The target is the PsbP C-terminal domain-containing protein from Bacteriovoracaceae, and the binder is a minibinder of 77 residues.

Target sequence: MNKLLMLFSLLLISCSSSEIDDGVYSKSTTVELNTKSLSKAPWSEVQNDGSDLALLNSKTKSYFLFNSACRKYESSNLNSLTASILSGISDLVYIEKANTTHQDREAMLIIAEGNIDGVSRFFQVLTTQKNNCIYDYALIANSKKNLELDAISFKKFINLIKLK

Starting binder sequence: DEERRRRLRRIERRLEAFEEEVERLEEERERLERRGGDPEPPLSYLRYRFALQFYKIIFKMFLDEVEDDDDDRRRRS

This is the structural model for those sequences.
Amino acid sequence: MNKLLMLFSLLLISCSSSEIDDGVYSKSTTVELNTKSLSKAPWSEVQNDGSDLALLNSKTKSYFLFNSACRKYESSNLNSLTASILSGISDLVYIEKANTTHQDREAMLIIAEGNIDGVSRFFQVLTTQKNNCIYDYALIANSKKNLELDAISFKKFINLIKLK
Amino acid sequence: DEERRRRLRRIERRLEAFEEEVERLEEERERLERRGGDPEPPLSYLRYRFALQFYKIIFKMFLDEVEDDDDDRRRRS
Repeated sequence: MNKLLMLFSLLLISCSSSEIDDGVYSKSTTVELNTKSLSKAPWSEVQNDGSDLALLNSKTKSYFLFNSACRKYESSNLNSLTASILSGISDLVYIEKANTTHQDREAMLIIAEGNIDGVSRFFQVLTTQKNNCIYDYALIANSKKNLELDAISFKKFINLIKLK
Repeated sequence: DEERRRRLRRIERRLEAFEEEVERLEEERERLERRGGDPEPPLSYLRYRFALQFYKIIFKMFLDEVEDDDDDRRRRS
């Protein structure tokens, strides 16, 4: 009896992978989020759709958000980036819009009030860029009082998240 | 209550409008790709992805406020 040596092709049939970059941003891999130090009472981590981190203040019901968006060739300007963040909010009033510095990089700081269908919301946003990534830090509050109460904690939140 | 329901419907419509705009920007990006080269997504596309998440949080805040109001009324009554 002849036993034929069956050569199995180790080459898996692989479809030609599409290398089309559809412009989908990825999250940063260089930022360390120490959730333990960031999630101190009254702040706790909550789930959200696609930001890197979301915290909720159990007392004020304010939110902190941190978002990263990285792509191969990122060169957008800060003014345009920050203006688009609030594009869906009606009756927007800037309390502050200023160039500033964050971790030795140019940043844009926005403090604003808007109405969403008769419901007032208050925002503080810091946006900066590093190494083809856009980074956003946001505070969302349901009143000017709560925006002010959480402003000091927001500054700590921003400074605890180091961009690399 | 009827005012609360109206607000919920309006916020949901705004979410749908943002999602439609993201879809429109996706189509525009695809047109740029068909012209050749590596298209750079327009700035509004980038901000719409983040703005959509931002607006979803605002909506969730409103839902939580409705739930908290119901709980508070029960405890106070």

Every structure and every outcome described here comes from a structure prediction model, and none of it has been measured in an assay.

What happens if the binder's R10, on its first helix, becomes histidine: R10H? Predicted binding is essentially unchanged, so the starting design remains the best design so far. In that design, R10 lies against the target's D117 and hydrogen-bonds to its backbone. H10 still lies against D117 and hydrogen-bonds to it, now through the residue's side chain. Nearby, the binder's R7 picks up a hydrogen bond to the backbone of the target's G118. A likely reading is that histidine, being polar, can still serve beside an acid, even though it is smaller than arginine and less reliably charged.

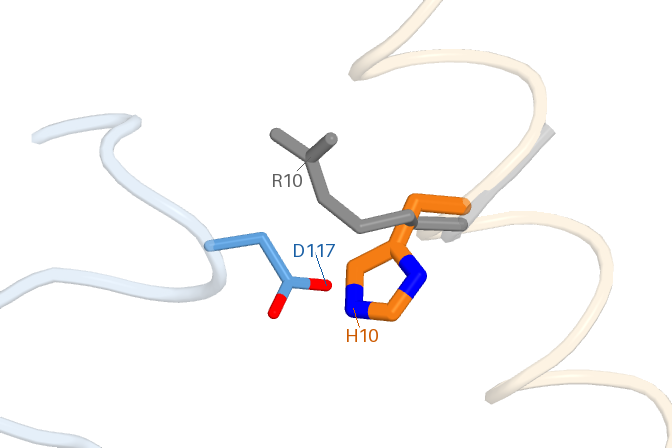
Close-up of R10H beside the target's D117, with the old side chain in gray, the new one in orange and the target in blue. Each close-up shows one of several predicted models, with close polar atoms joined by dashes; a bond that most other predictions lack is treated as absent in the text.

Now move to the second helix, which supplies most of the binder's greasy surface. How does the interface respond to I58M? The calculation sees no real difference, and isoleucine stays. I58 sits against the target's I116 and F123. M58 keeps both neighbors and also reaches I89 and R121. Elsewhere, the binder's F54 gains contact with L65 and A138, while R14 lets go of D117. Both side chains are greasy and of similar bulk, which probably explains why this patch accepts either one. The extra neighbors of methionine bring no predicted gain.

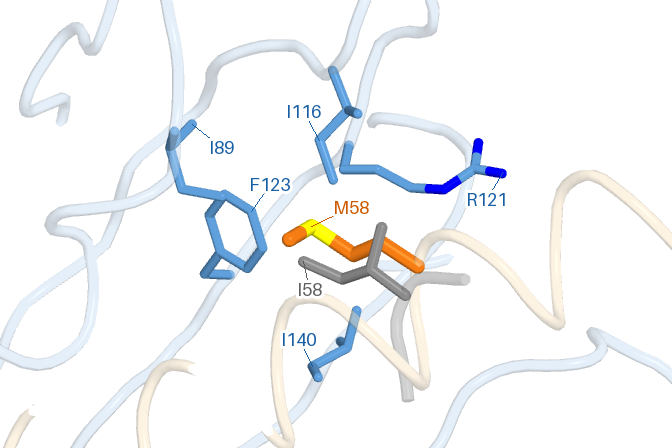
Close-up of I58M, with the target's I89, I116, R121, F123 and I140.

Three positions earlier on the same helix is Y55, which in the best design so far only grazes the target's G88. What if it carries a positive charge instead, as in Y55R? This variant comes out level with the best design so far, which is kept. R55 is far from idle: it hydrogen-bonds to the backbone of the target's S87 and rests against I116. The binder also shifts in its predicted pose. Its L46 gains contact with A69, but its Q53 loses a hydrogen bond to the backbone of D49. Perhaps the gains and losses cancel, since a charged side chain is an imperfect partner for greasy I116.

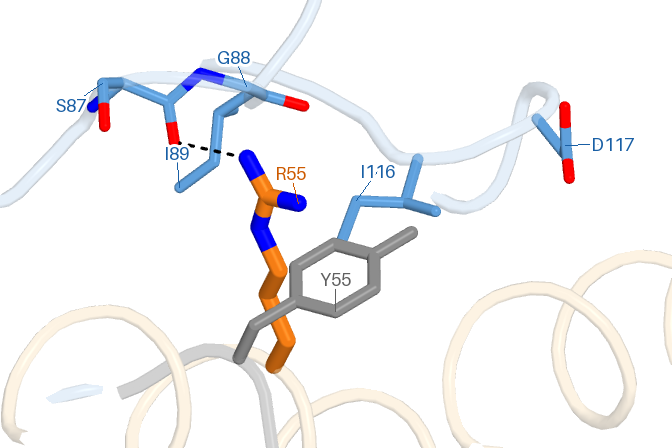
Close-up of Y55R, with the target's S87, G88, I89, I116 and D117.

Consider two changes made together, F18Y + Y48M, one on each helix. Does the pair help or hurt? Neither, as far as the prediction can tell, and both original residues remain. F18 and Y48 have no steady contact with the target to begin with. Y18 just brushes S87, and M48 finds nothing lasting. Around them, the binder's F54 gains L65 and A138 while L43 loses L81. Because neither changed residue holds the target firmly before or after, a flat result is unsurprising. With both changes present, though, a small benefit from one could hide a small cost from the other.

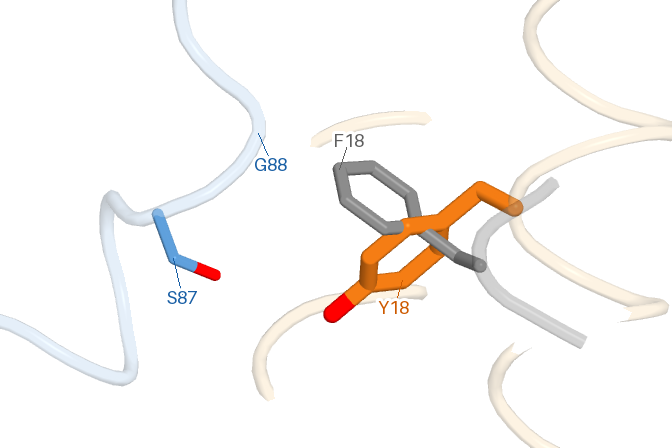
Close-up of F18Y, with the target's S87 and G88.

Return to position 55. What if the tyrosine simply loses its hydroxyl group, giving Y55F? This variant is predicted to bind better, and it becomes the best design so far. F55 settles against the target's G88 and I116, where Y55 only grazed G88. On the first helix, R7 gains a hydrogen bond to the backbone of D117, and I11 gains contact with I116 and V119. There are losses too: R14 no longer touches D117, and Q53 gives up its hydrogen bond to the backbone of D49. The likely reason is polarity. Phenylalanine offers a wholly greasy ring to greasy I116, which neither tyrosine nor arginine can do.

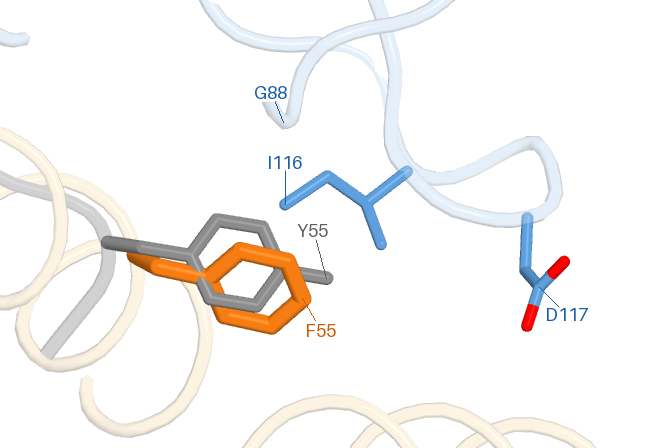
Close-up of Y55F, with the target's G88, I116 and D117.

With F55 in place, does it matter which positively charged residue sits at position 49? Take R49K. Predicted binding holds steady, and arginine is retained. R49 makes no steady contact with the target, and K49 merely skims G50. The more visible difference is at the binder's Q53, which loses its hydrogen bonds to S51, one to the backbone and one to the side chain. The change preserves the charge at a position that has little hold on the target, which may be why the outcome hardly moves.

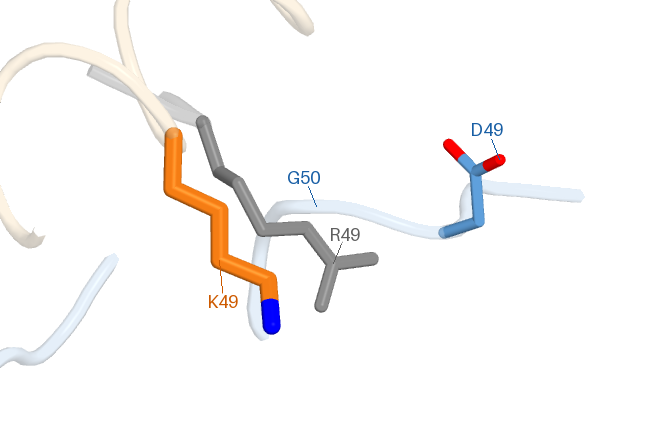
Close-up of R49K, with the target's D49 and G50.

The start of the second helix lies near a target loop containing V24 and Y25. What do two branched, greasy residues do there, in P42V + L46I? Predicted binding is improved, and both changes are carried forward in a new best design so far. P42 only skimmed the target's S80, whereas V42 lies against V24 and Y25. I46 keeps the contact with Y25 that L46 already had. Other parts of the binder adjust as well: R7 forms a salt bridge with D117, Y48 meets S84, and R47 loses a hydrogen bond to S84. Greasy V42 meeting greasy V24 is a plausible source of the gain, but the two changes arrive together, so neither can claim it alone.

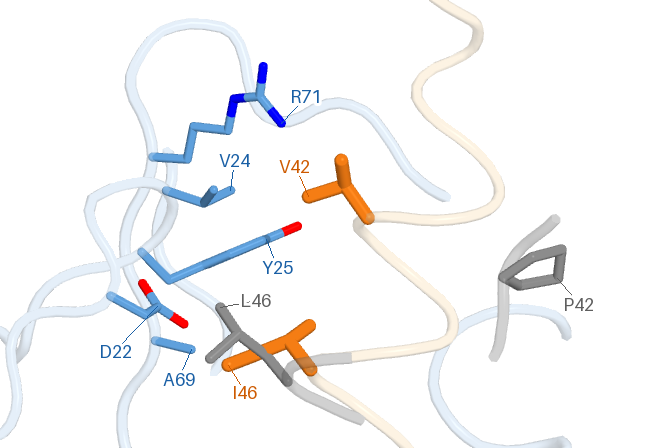
Close-up of P42V and L46I, with the target's D22, V24, Y25, A69 and R71.

The surroundings have now changed, so is it worth asking about R49K a second time? The answer is again a tie, and R49 stays in the best design so far. Here R49 lightly touches the target's I20 and D22, and K49 lightly touches D22 alone. Lysine and arginine can both present a positive charge to that acid, so the exchange probably alters little. Two different versions of the binder therefore give the same reading at this position.

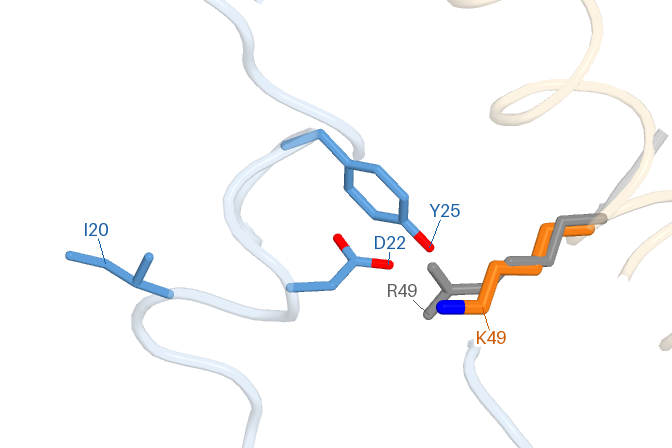
Close-up of R49K in the updated binder, with the target's I20, D22 and Y25.

Across from V24 on the first helix is R29. Could an aromatic residue do its work, as in R29Y? It does so about equally well by the calculation, and the arginine is kept. R29 rests against the target's V24. Y29 does the same, and adds contact with R71 together with a hydrogen bond to it. The binder's V42 also turns to R71 but leaves Y25, while Y45 gains V24 and R47 gains S84. Tyrosine can offer both a ring and a polar group here, which may be enough to replace arginine. Still, the added contacts do not show up as stronger predicted binding.

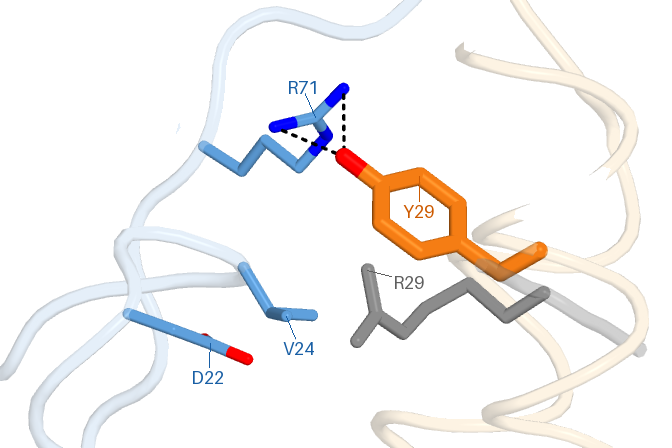
Close-up of R29Y, with the target's D22, V24 and R71.

What if the charge is reversed at two distant places at once, R29E + E65R? The calculation strongly disfavors this variant: its predicted binding is far worse, and neither change is kept. E29 still rests against V24. At the far end of the second helix the difference is starker, because E65 forms a salt bridge with the target's R121 and R65 has no steady contact at all. Some contacts are gained around R71 and V24, from L43, Y45 and I46, while V42 loses Y25. Replacing an acid with a base near R121 swaps attraction for likely repulsion, so E65R is a reasonable suspect. The pair was not split, however, so the share due to R29E is unknown.

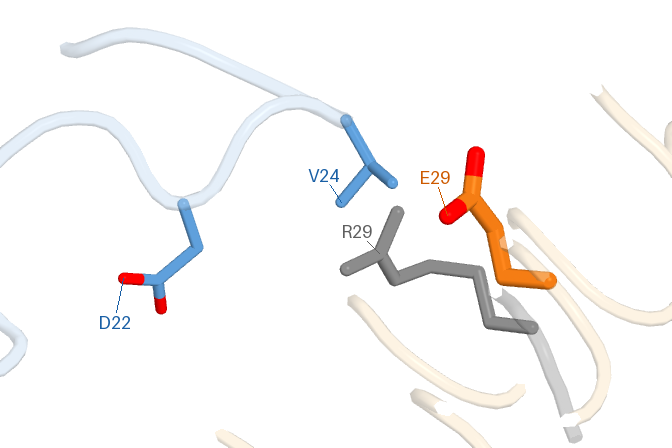
Close-up of R29E, with the target's D22 and V24.

In the greasy middle of the second helix, F54 touches seven target residues: L65, I85, L86, F123, V125, A138 and I140. What follows if it shrinks, in F54I? The smaller residue is favored, and this variant becomes the best design so far. Yet I54 keeps only L86, F123 and I140. V42 also loses Y25, and R47 loses L81. The contact list would suggest a weaker interface, so it does not explain the improvement. Isoleucine is at least still greasy, as this pocket seems to require, and the result is a reminder that more contacts need not mean better predicted binding.

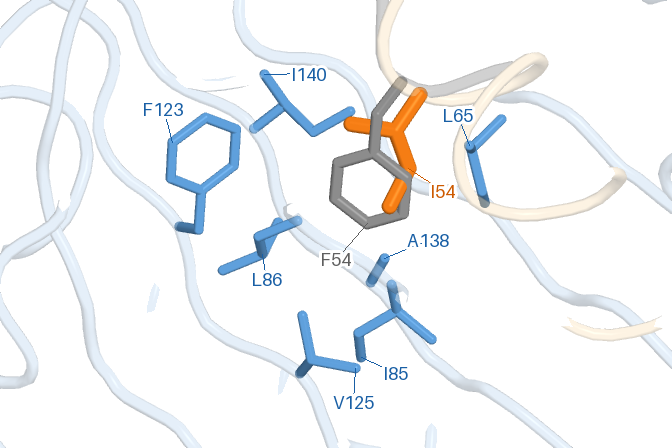
Close-up of F54I, with the target's L65, I85, L86, F123, V125, A138 and I140.

Can a residue that never touches the target matter? Test it with P39K, near the start of the second helix. This variant is predicted to bind worse, so proline stays. Neither P39 nor K39 has a steady target contact. The differences appear elsewhere: R10 no longer rests against D117, L43 leaves L81 and Q53 leaves D49, while F62 gains I116. Those scattered losses agree with the poorer outcome, but nothing at position 39 itself shows how the change would cause them.

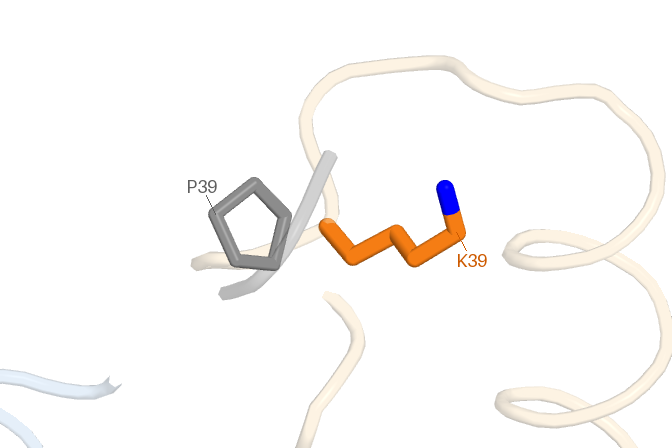
Close-up of P39K, where no target residue is close enough to be drawn.

Leucine and isoleucine have the same atoms in a different arrangement. Is the first helix sensitive to that, in I11L? Apparently so, since the variant comes out behind in the prediction and I11 is retained. I11 touches the target's I116 and D117, and L11 keeps only I116. The binder's K56 gains contact with D49, without rescuing the result. Size and greasiness barely differ between the two, so the position of the branch may be what counts, though the contacts offer only modest support.

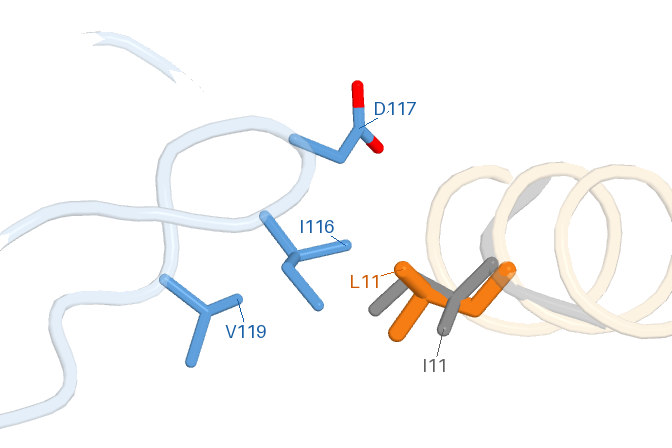
Close-up of I11L, with the target's I116, D117 and V119.

What if P39K returns with a partner on the first helix, as F18I + P39K? Predicted binding is reduced by a large margin, and the best design so far does not change. F18 rests against the target's G88, while I18 only brushes S87 and G88. K39 again has no steady contact. The pose shifts, with R47 gaining L81 and L43 losing it. P39K alone already ranks worse in this same binder, and the pair falls further. That hints that losing the aromatic ring at 18 adds a cost, but F18I was never tried by itself.

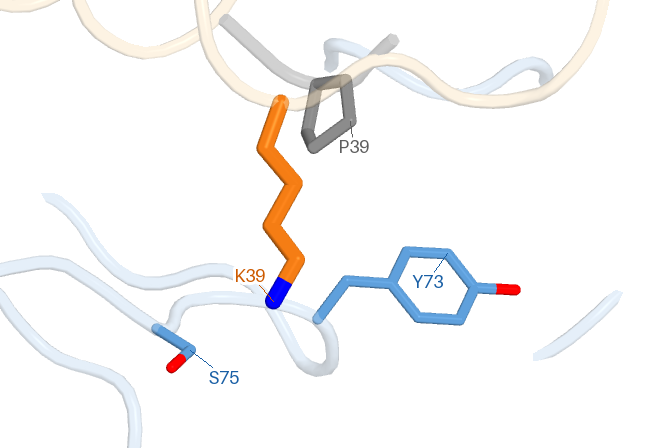
Close-up of P39K in the F18I + P39K variant, with the target's Y73 and S75.

How much trimming will the greasy face of the second helix tolerate? Take I57V + F62H. This variant is predicted to bind worse, and both original residues stay. V57 keeps all of I57's neighbors: Y63, L65 and I140. H62 keeps V119 and even adds a hydrogen bond to R121. R47 gains L81 and K56 gains D49, while R10 loses its contact with D117. The list looks healthy, so it does not account for the drop. One possible reason is that both changes remove greasy surface, since valine is smaller than isoleucine and histidine is more polar than phenylalanine. Which change matters more cannot be told.

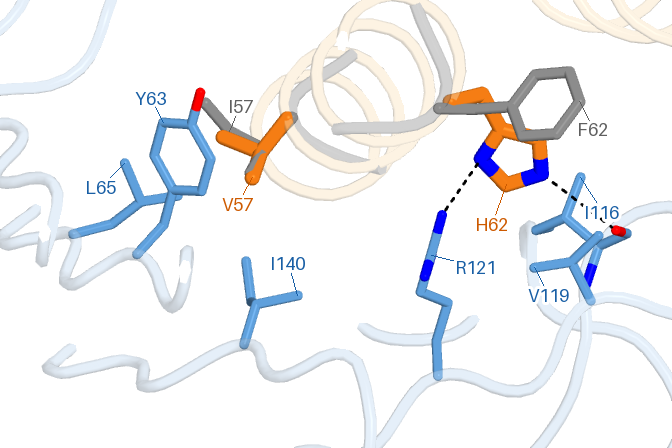
Close-up of I57V and F62H, with the target's Y63, L65, I116, V119, R121 and I140.

L43 rests against the target's L81. What if an acid takes its place, L43D? Predicted binding is unchanged, and leucine is kept. D43 abandons L81 and finds a quite different set of partners: a salt bridge with R71, hydrogen bonds to Y73 and S75, and contact with Y73. The backbone of the binder's P39 also hydrogen-bonds to Y73, and R47 gains L81. A greasy contact appears to be traded for a charged and polar one of similar predicted worth. This edge of the site can evidently be met in two ways.

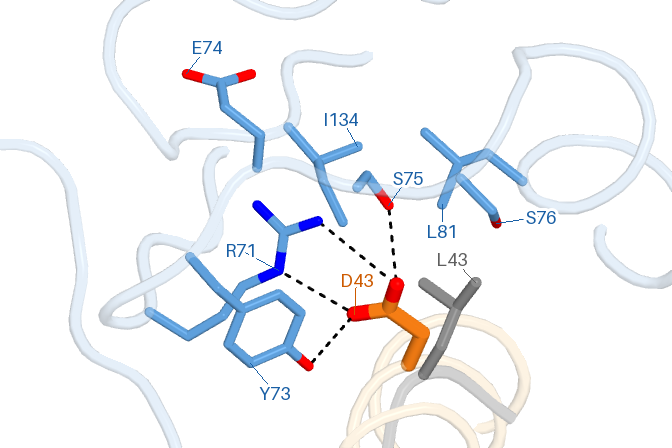
Close-up of L43D, with the target's R71, Y73, E74, S75, S76, L81 and I134.

Finally, what does an aromatic residue do at position 9 of the first helix, in R9Y? Nothing the calculation can distinguish, so R9 remains. Neither R9 nor Y9 has a steady contact with the target. R47 gains L81 and Q53 loses D49, a small exchange at a distance. A side chain without a partner has little to win or lose, which fits the flat result.

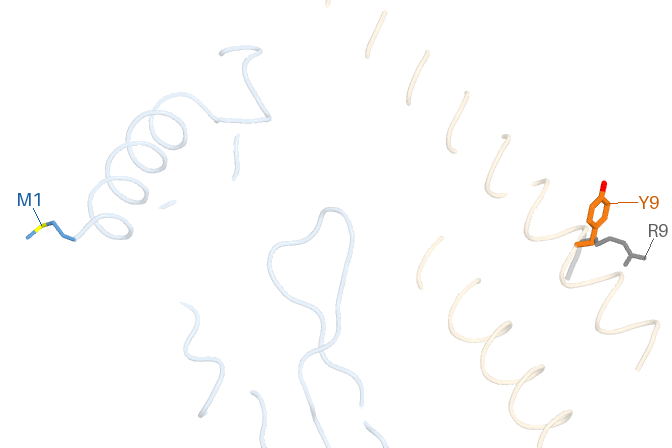
Close-up of R9Y, with the target's M1.

The overall best is therefore the starting design with four changes, P42V + L46I + F54I + Y55F, and it is predicted to bind far better than the start.

Final binder sequence: DEERRRRLRRIERRLEAFEEEVERLEEERERLERRGGDPEPVLSYIRYRFALQIFKIIFKMFLDEVEDDDDDRRRRS

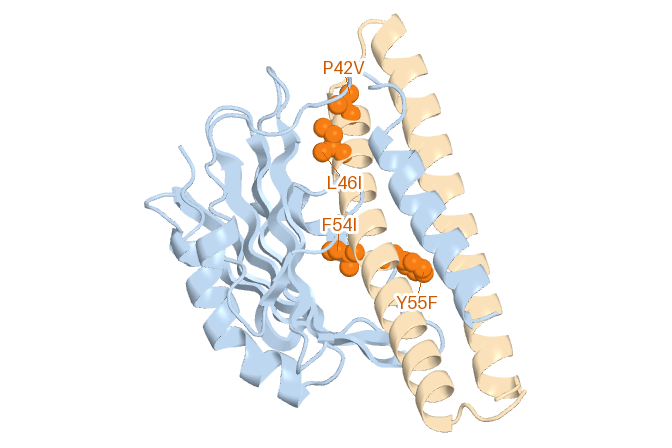
The whole final complex, with the target in pale blue, the binder in pale orange and the side chains that differ from the start as orange spheres.

So what does this target want from a binder? Above all, the predictions favor a greasy face on the second helix. F50, I54, F55, I57, I58, M61 and F62 cover a surface that includes the target's L65, I85, L86, I116, F123 and I140. Within it, phenylalanine at 55 is preferred to tyrosine, and arginine there does no better than tyrosine. Isoleucine at 54 is preferred to bulkier phenylalanine, and 58 accepts isoleucine or methionine. Trimming 57 and 62 together is disfavored. Valine at 42 and isoleucine at 46 suit the loop at V24 and Y25, though they were only tested as a pair. On the first helix, keep isoleucine at 11.

Around that greasy face, match charges. In the final model, R7 and R10 pair with the target's D117, R47 with D136, K56 with D49 and E65 with R121. Histidine can stand in at 10. Avoid a base at 65, with the caution that it was tried only alongside R29E. Position 29 takes arginine or tyrosine equally well, and 43 takes leucine or aspartate.

Keep proline at 39 despite its lack of contact, and be wary of replacing the aromatic residue at 18 with isoleucine, a change seen only in company. Positions 9 and 49 matter little in the changes tried. Lastly, do not judge a change by counting its contacts: F54I loses several and is still favored.